# Editing a minibinder against Roseburia cytidylate kinase

The surface covered by the binder centres on a short, largely hydrophobic helix and the acidic loop that follows it. It belongs to cytidylate kinase from Roseburia, whose sequence here may represent a single domain. The binder is an 83-residue miniprotein. All structures and outcomes come from computational prediction and may differ from real binding.

Target sequence: MKITIARECGCYGDEVGQVLADRLNVPLYNKKTLTELAKKKGILEHYPDYFGENPAGTLLAVIAEDDGEDSVVHRTPRKVLDELIGETSCILIGRAGNYAYRKENDVVRVFLSGDRESRIHHLMEKHKVKRHEAEAIIEKTEGRRKQYHMYYTGEDWGYAANYDLCINDTRFGIEGTADIIMQYVKDCTAQEK

Starting binder sequence: MTPRQQAIADKLEVLEAIQHGGRPLDVMTLLIRNRYGRLFRVYIEGGRIAAYSARGLLADIPLSEDNAAILRELIRRYRRRQQ

Every edit is to the binder. Each variant is built from, and compared with, the parent sequence, meaning the best design up to that point.

## 1. Phe40Asp, Ile61Leu and Asn67Asp

Binder Phe40, in strand 3, lies against target Ile63 and Asp66, and Ile61, in strand 5, against target Leu59. In helix 2, Asn67 touches target Leu60 and hydrogen-bonds to the backbone of target Ala56.

The variant ranks far better and becomes the parent sequence. Binder Asp67 hydrogen-bonds to the backbone of target Leu59 and Leu60, plausibly because a carboxylate suits the exposed amides at the start of a helix. Binder Leu61 adds target Gln147 and Met150, while binder Ala51 gains target Ile63 and binder Ala59 gains Met150. Binder Asp40 keeps Ile63 but sits near the like charge of target Asp66. No single edit can be credited.

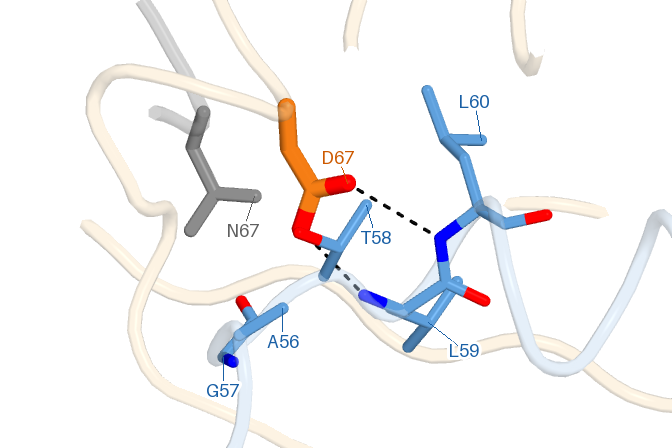
Asn67Asp beside target Ala56, Thr58, Leu59 and Leu60, with the old side chain in gray, the new one in orange and target residues in blue. Here and below, any dashes link polar atoms that lie close in one sampled model; the text goes by what most predictions agree on, which may be fewer bonds.

## 2. Ala50Val, Arg55Val and Leu58Lys

Binder Ala50, in strand 4, only grazes target Leu59. The loop residue Arg55 forms a salt bridge with target Asp66 and hydrogen-bonds to the backbone of target Gly68 and Glu69. Leu58, in strand 5, shares a backbone hydrogen bond with target His74.

This combination comes out far behind in the prediction. Neither valine holds a lasting contact, and binder Ala51 loses target Leu59 and Ile63. Lys58 pairs with target Asp66, which probably cannot make up for the arginine's wider network.

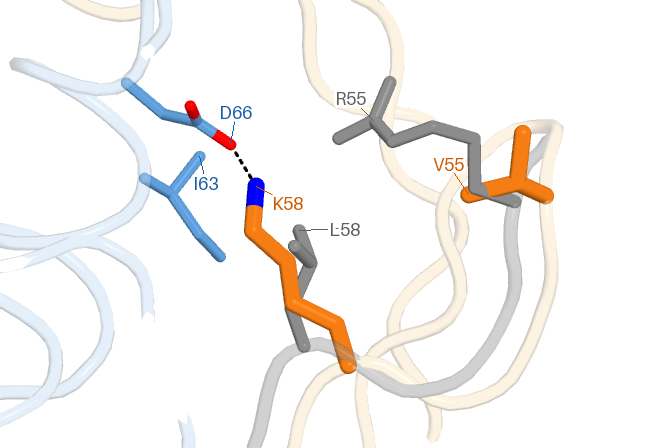
Leu58Lys and Arg55Val near target Ile63 and Asp66, with the old binder laid onto the new pose.

## 3. Leu58Trp and Leu71Phe

Aromatic rings replace binder Leu58, the backbone partner of target His74, and Leu71, which rests on target Leu60 from helix 2.

The calculation strongly disfavors the pair. Trp58 reaches target Leu59, Val62, Ile63 and Met150, and Phe71 keeps Leu60. However, the His74 bond disappears, as do binder Ala51's contacts and binder Arg4's salt bridge to target Asp49. The added bulk may shift the binder out of its seat.

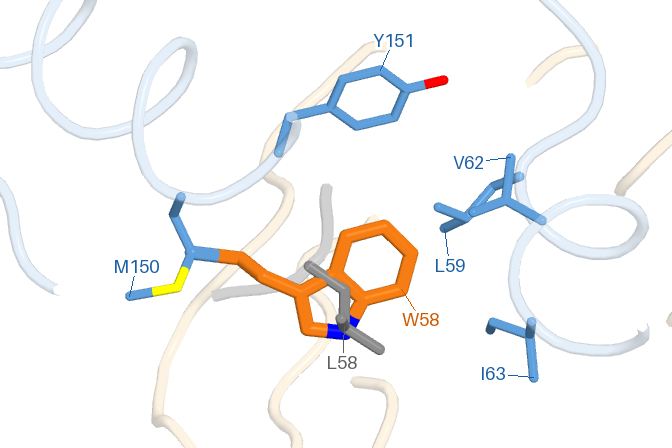
Leu58Trp among target Leu59, Val62, Ile63, Met150 and Tyr151, with the old binder laid onto the new pose.

## 4. Leu12Arg, Asp40Ile and Leu58His

Binder Leu12, in a loop, covers target Leu60, Ile63 and Ala64. Asp40 also touches Ile63, and Leu58 bonds through the backbone with target His74.

The variant is expected to be a much weaker binder, and the model cannot place it reliably. Putting a charged arginine on a hydrophobic patch is one possible cause.

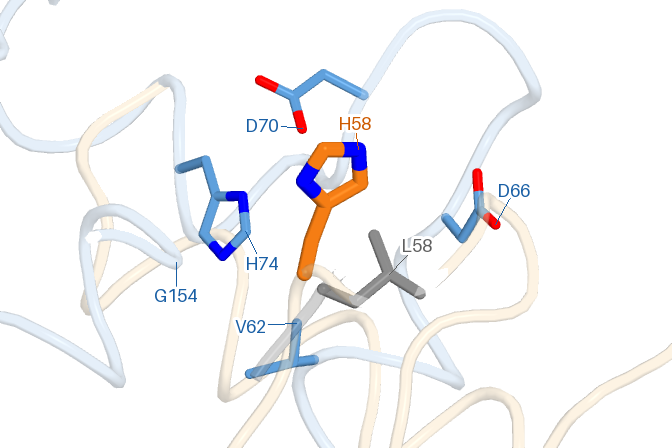
Leu58His near target Val62, Asp66 and His74, with the variant laid onto the parent's pose.

## 5. Arg35Lys and Leu58Asn

Binder Arg35 forms a salt bridge from a loop to target Glu65, and Leu58 has its backbone link to target His74.

Together the edits are predicted to be very harmful. Lys35 preserves the salt bridge, but Asn58 merely brushes target Met150 and Asp156. Binder Arg38, Ala51 and Arg55 also give up contacts, suggesting that the disturbance spreads across the sheet.

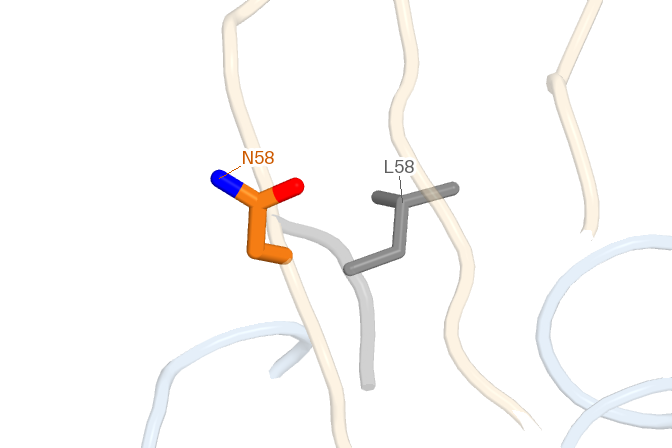
Leu58Asn, with the old binder laid onto the new pose and no target residue close enough to draw.

## 6. Lys11Tyr

Binder Lys11, in helix 1, lies on target Ala64 and pairs with target Glu65.

This single edit ranks far worse, leaving the binding position uncertain. Tyrosine removes the positive charge, and its rigid ring may fit poorly where a flexible chain lay.

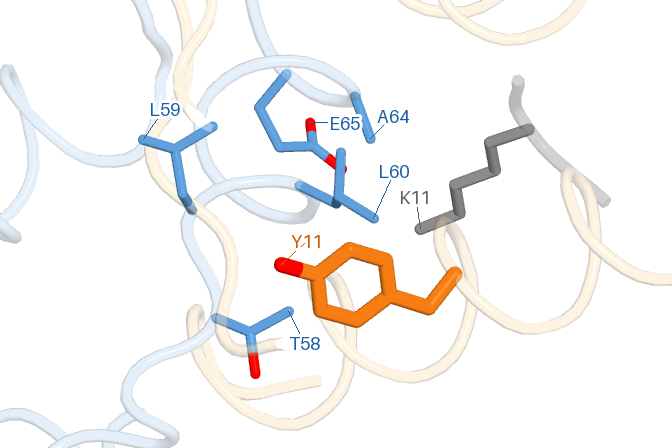
Lys11Tyr near target Leu60, Ala64 and Glu65, with the variant laid onto the parent's pose.

## 7. Asn34Ile and Leu58Ser

From strand 2, binder Asn34 hydrogen-bonds to the backbone of target Ile63 and Asp66 and touches target Ala64. Leu58 makes the backbone bond with target His74.

In the prediction the variant falls far behind, with no dependable arrangement of the complex. Isoleucine cannot supply side-chain hydrogen bonds, which may matter, although the effect of Ser58 cannot be separated.

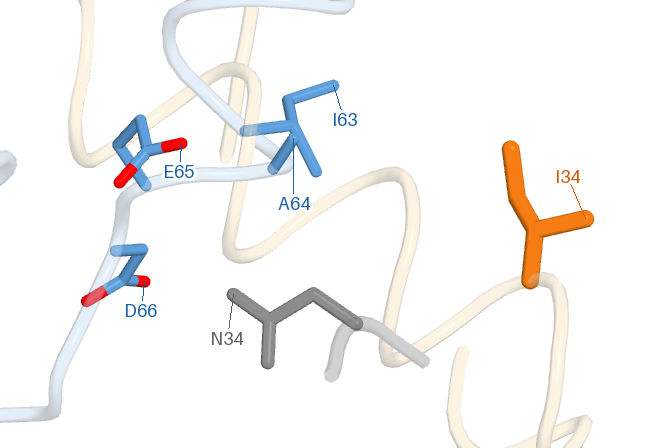
Asn34Ile near target Ile63, Ala64 and Asp66, with the variant laid onto the parent's pose.

## 8. Ile8Val, Ala59Val and Ser64Lys

Binder Ile8, in helix 1, contacts target Leu60 and Ala61. Binder Ala59, in strand 5, meets target Leu59 and Met150, while the loop residue Ser64 skims target Gly57 and Thr58.

These edits are heavily disfavored by the calculation, which finds no trustworthy docking. Valine may crowd the space occupied by the small alanine, but this variant alone cannot establish that.

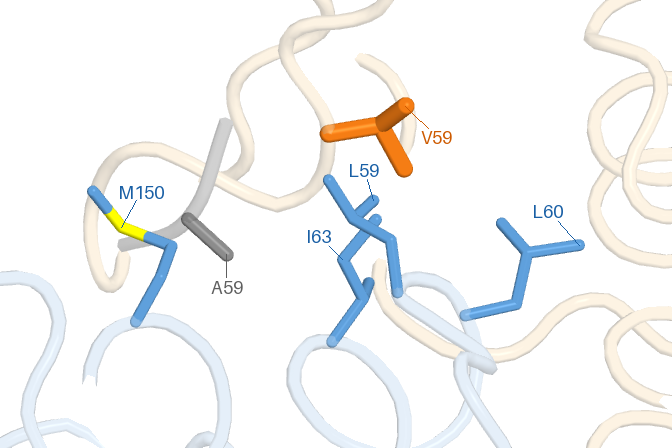
Ala59Val near target Leu59, Ile63 and Met150, with the variant laid onto the parent's pose.

## 9. Asp40Tyr, Leu58Ile and Leu61Val

Binder Asp40 touches target Ile63 beside the like-charged target Asp66. Leu58 bonds with target His74, and Leu61 spans target Leu59, Gln147 and Met150.

A much weaker binder is expected. Tyr40 replaces the charge clash with a hydrogen bond to Asp66, yet Ile58 and Val61 make only glancing contacts. Looser packing along strand 5 probably outweighs any local gain.

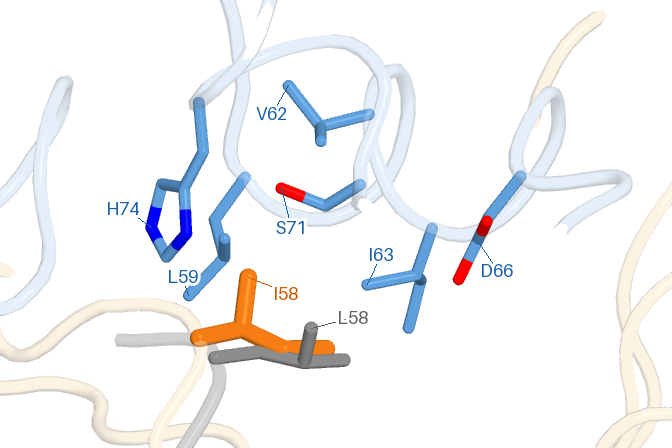
Leu58Ile near target Leu59, Val62, Ile63 and His74.

## 10. Arg55Lys, Leu58Val and Pro62Ile

Binder Arg55 grips target Asp66, Gly68 and Glu69. In strand 5, Leu58 bonds with target His74 and Pro62 rests against target Gln147.

The result ranks far worse than the parent sequence. Lys55 finds no stable partner, and Val58 and Ile62 hardly reach the target. Positive charge alone seems insufficient at position 55, perhaps because arginine's broad tip can bond in several directions.

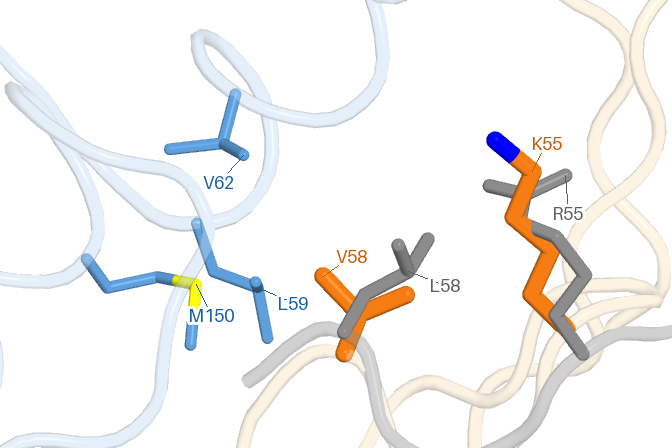
Arg55Lys and Leu58Val with target Leu59, Val62 and Met150, the old binder laid onto the new pose.

## 11. Arg38Met and Leu61Glu

Binder Arg38, in strand 3, lies along target Asp66, Asp67 and Gly68. Leu61 contacts target Leu59, Gln147 and Met150.

The pair is predicted to be highly harmful, and the binder's placement becomes unclear. A carboxylate in Leu61's largely nonpolar surroundings is a plausible liability, though Met38 may contribute.

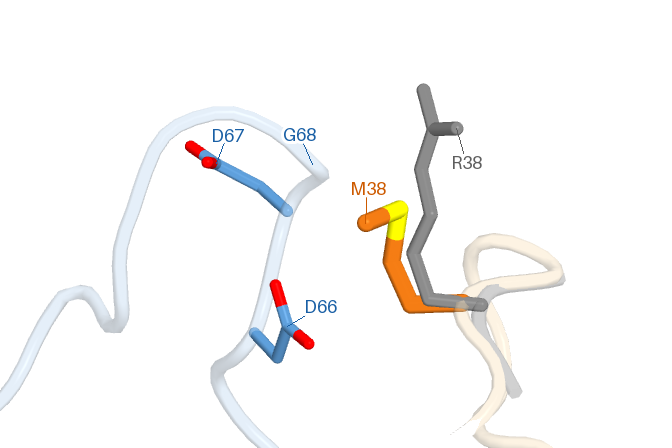
Arg38Met near target Asp66, Asp67 and Gly68, with the variant laid onto the parent's pose.

## 12. Arg38Val

Only binder Arg38 changes, the strand residue lying along target Asp66, Asp67 and Gly68.

The variant comes out ahead in the prediction and becomes the parent sequence. Val38 touches the same residues, so the contacts do not explain the gain. Valine's preference for β-strands may help, and a positive charge appears unnecessary here despite the acidic neighbours.

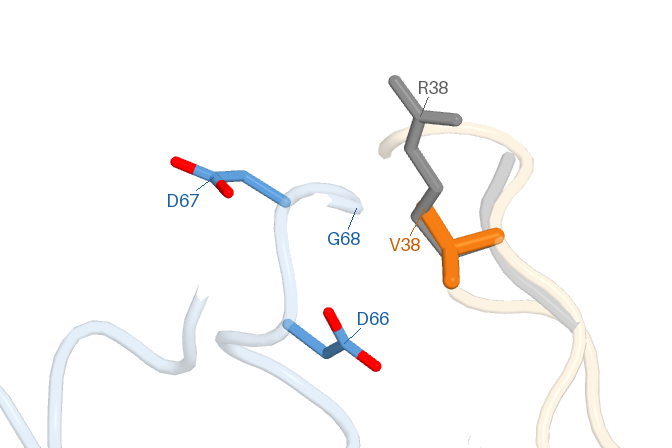
Arg38Val beside target Asp66, Asp67 and Gly68.

## 13. Lys11Arg, Arg55Thr and Leu57Ser

Binder Lys11 contacts target Ala64 and Glu65, and Arg55 holds the target's acidic loop. Leu57, in strand 5, leans on target Met150.

The calculation disfavors this set. Arg11 keeps the Glu65 salt bridge but not the Ala64 contact, Thr55 just grazes target Glu69, and Ser57 has no consistent partner. The short polar side chains probably lack the reach of those they replace.

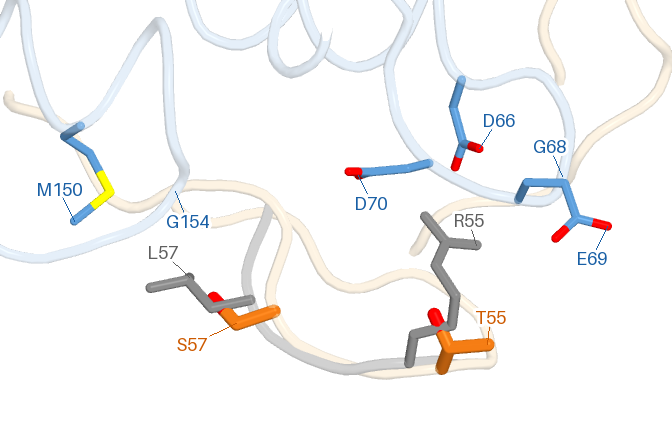
Arg55Thr and Leu57Ser near target Asp66, Gly68, Glu69 and Met150.

## 14. Ile8Met and Leu57Phe

Binder Ile8 sits on target Leu60 and Ala61, and Leu57 on target Met150.

This variant is expected to be a stronger binder, and both edits pass into the parent sequence. Met8 contacts target Ala61 and Ala64, while Phe57 covers target Gly154 as well as Met150. A flat ring may settle well against glycine, though either edit could be responsible. The gain comes despite binder Lys11 losing target Ala64 and Glu65, and binder Leu12 losing target Ile63.

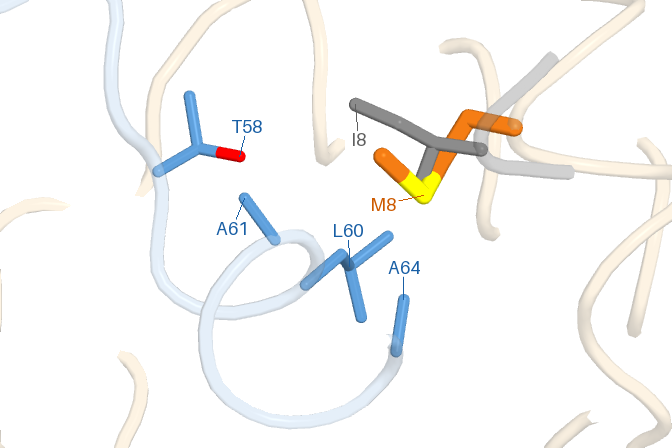
Ile8Met beside target Thr58, Leu60, Ala61 and Ala64.

## 15. Arg35Tyr and Leu58Gln

Binder Arg35 pairs with target Glu65. In the current parent sequence, Leu58 only brushes target Val62, Asp66, His74 and Gly154.

The variant ranks far worse and has no well-defined binding position. Tyrosine cannot keep the salt bridge, and glutamine may disturb strand 5, so the cause remains unresolved.

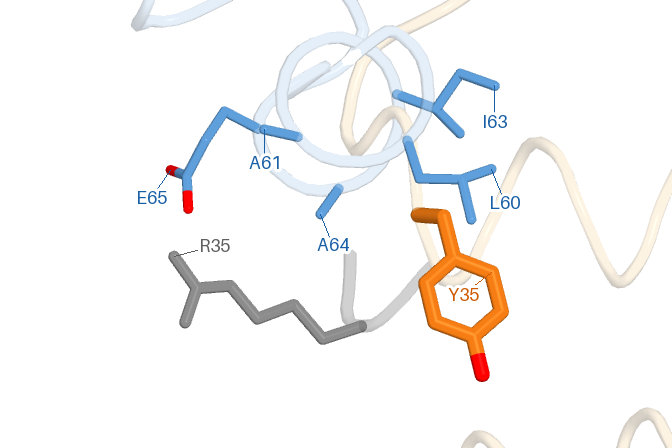
Arg35Tyr near target Ile63, Ala64 and Glu65, with the variant laid onto the parent's pose.

## 16. Ala59Val

Binder Ala59, now in contact with target Met150 alone, is edited by itself.

The edit is predicted to be very harmful, and the model no longer settles on a complex. As in variant 8, the likely explanation is too little room for a branched side chain.

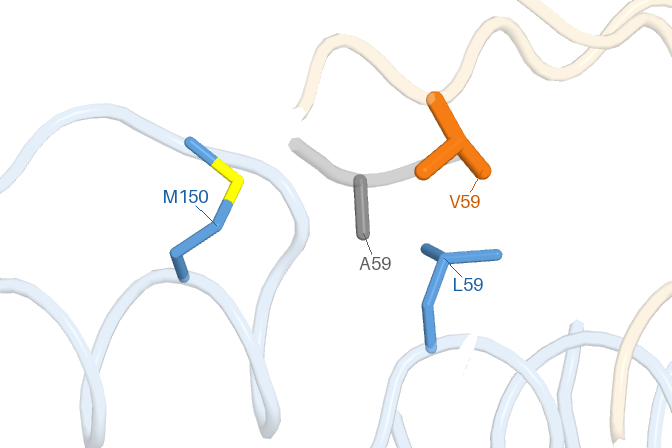
Ala59Val near target Leu59 and Met150, with the variant laid onto the parent's pose.

## 17. Arg4Gln, Met8Leu and Asp67Asn

In helix 1, binder Arg4 has no persistent contact, and Met8 touches target Ala61 and Ala64. Binder Asp67 hydrogen-bonds to target Thr58 and to the backbone of target Leu59 and Leu60.

The prediction puts this variant far behind. Gln4 stays unengaged, Leu8 moves to target Leu60 and Ala61, and binder Lys11 regains its contacts, while binder Val38 loses target Gly68. Asn67 keeps the Thr58 bond but loses the backbone bonds, a plausible cause consistent with variant 1.

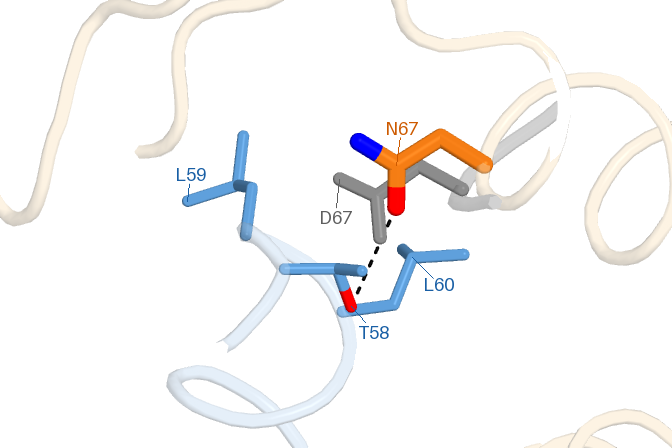
Asp67Asn beside target Thr58, Leu59 and Leu60.

## Final design and target preferences

Variant 14 is the best overall, carrying Ile8Met, Arg38Val, Phe40Asp, Leu57Phe, Ile61Leu and Asn67Asp. It ranks far better than the starting design, and its interface is predicted with confidence.

Final binder sequence: MTPRQQAMADKLEVLEAIQHGGRPLDVMTLLIRNRYGVLDRVYIEGGRIAAYSARGFLADLPLSEDDAAILRELIRRYRRRQQ

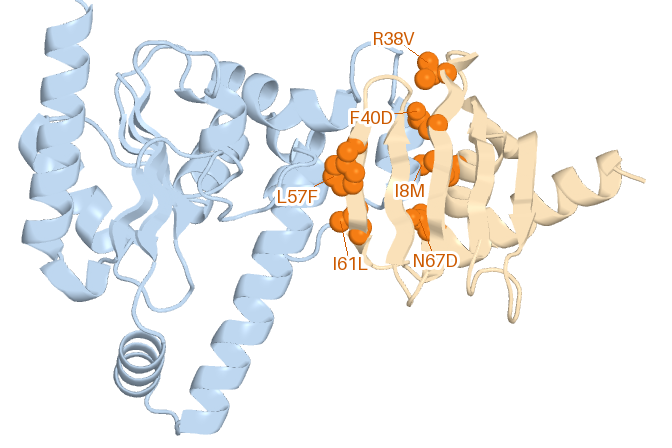
The final complex, with the target in pale blue, the binder in pale orange and side chains that differ from the start as orange spheres.

The predictions favor nonpolar cover for the target's short helix, supplied by binder Met8, Leu12, Ile49, Ala51, Leu61, Ile70 and Leu71. Binder Phe57, a small Ala59 and Leu61 extend that cover to target Met150. Polar anchors surround it: binder Asp67 at the start of the helix, Asn34 at its end, a positive residue at 35 for target Glu65, and Arg55 for the acidic loop. At binder position 38, valine is preferred to arginine.

The calculation disfavors tyrosine at binder position 11 and valine at 59, each tested alone. Variants that put charge at 12 or 61, or replace Asn34, Arg55 or Asp67, also rank worse, though always alongside other edits. The same caveat applies to binder Leu58, but every variant replacing it falls far behind, so the predictions favor keeping it despite its light contact with the target.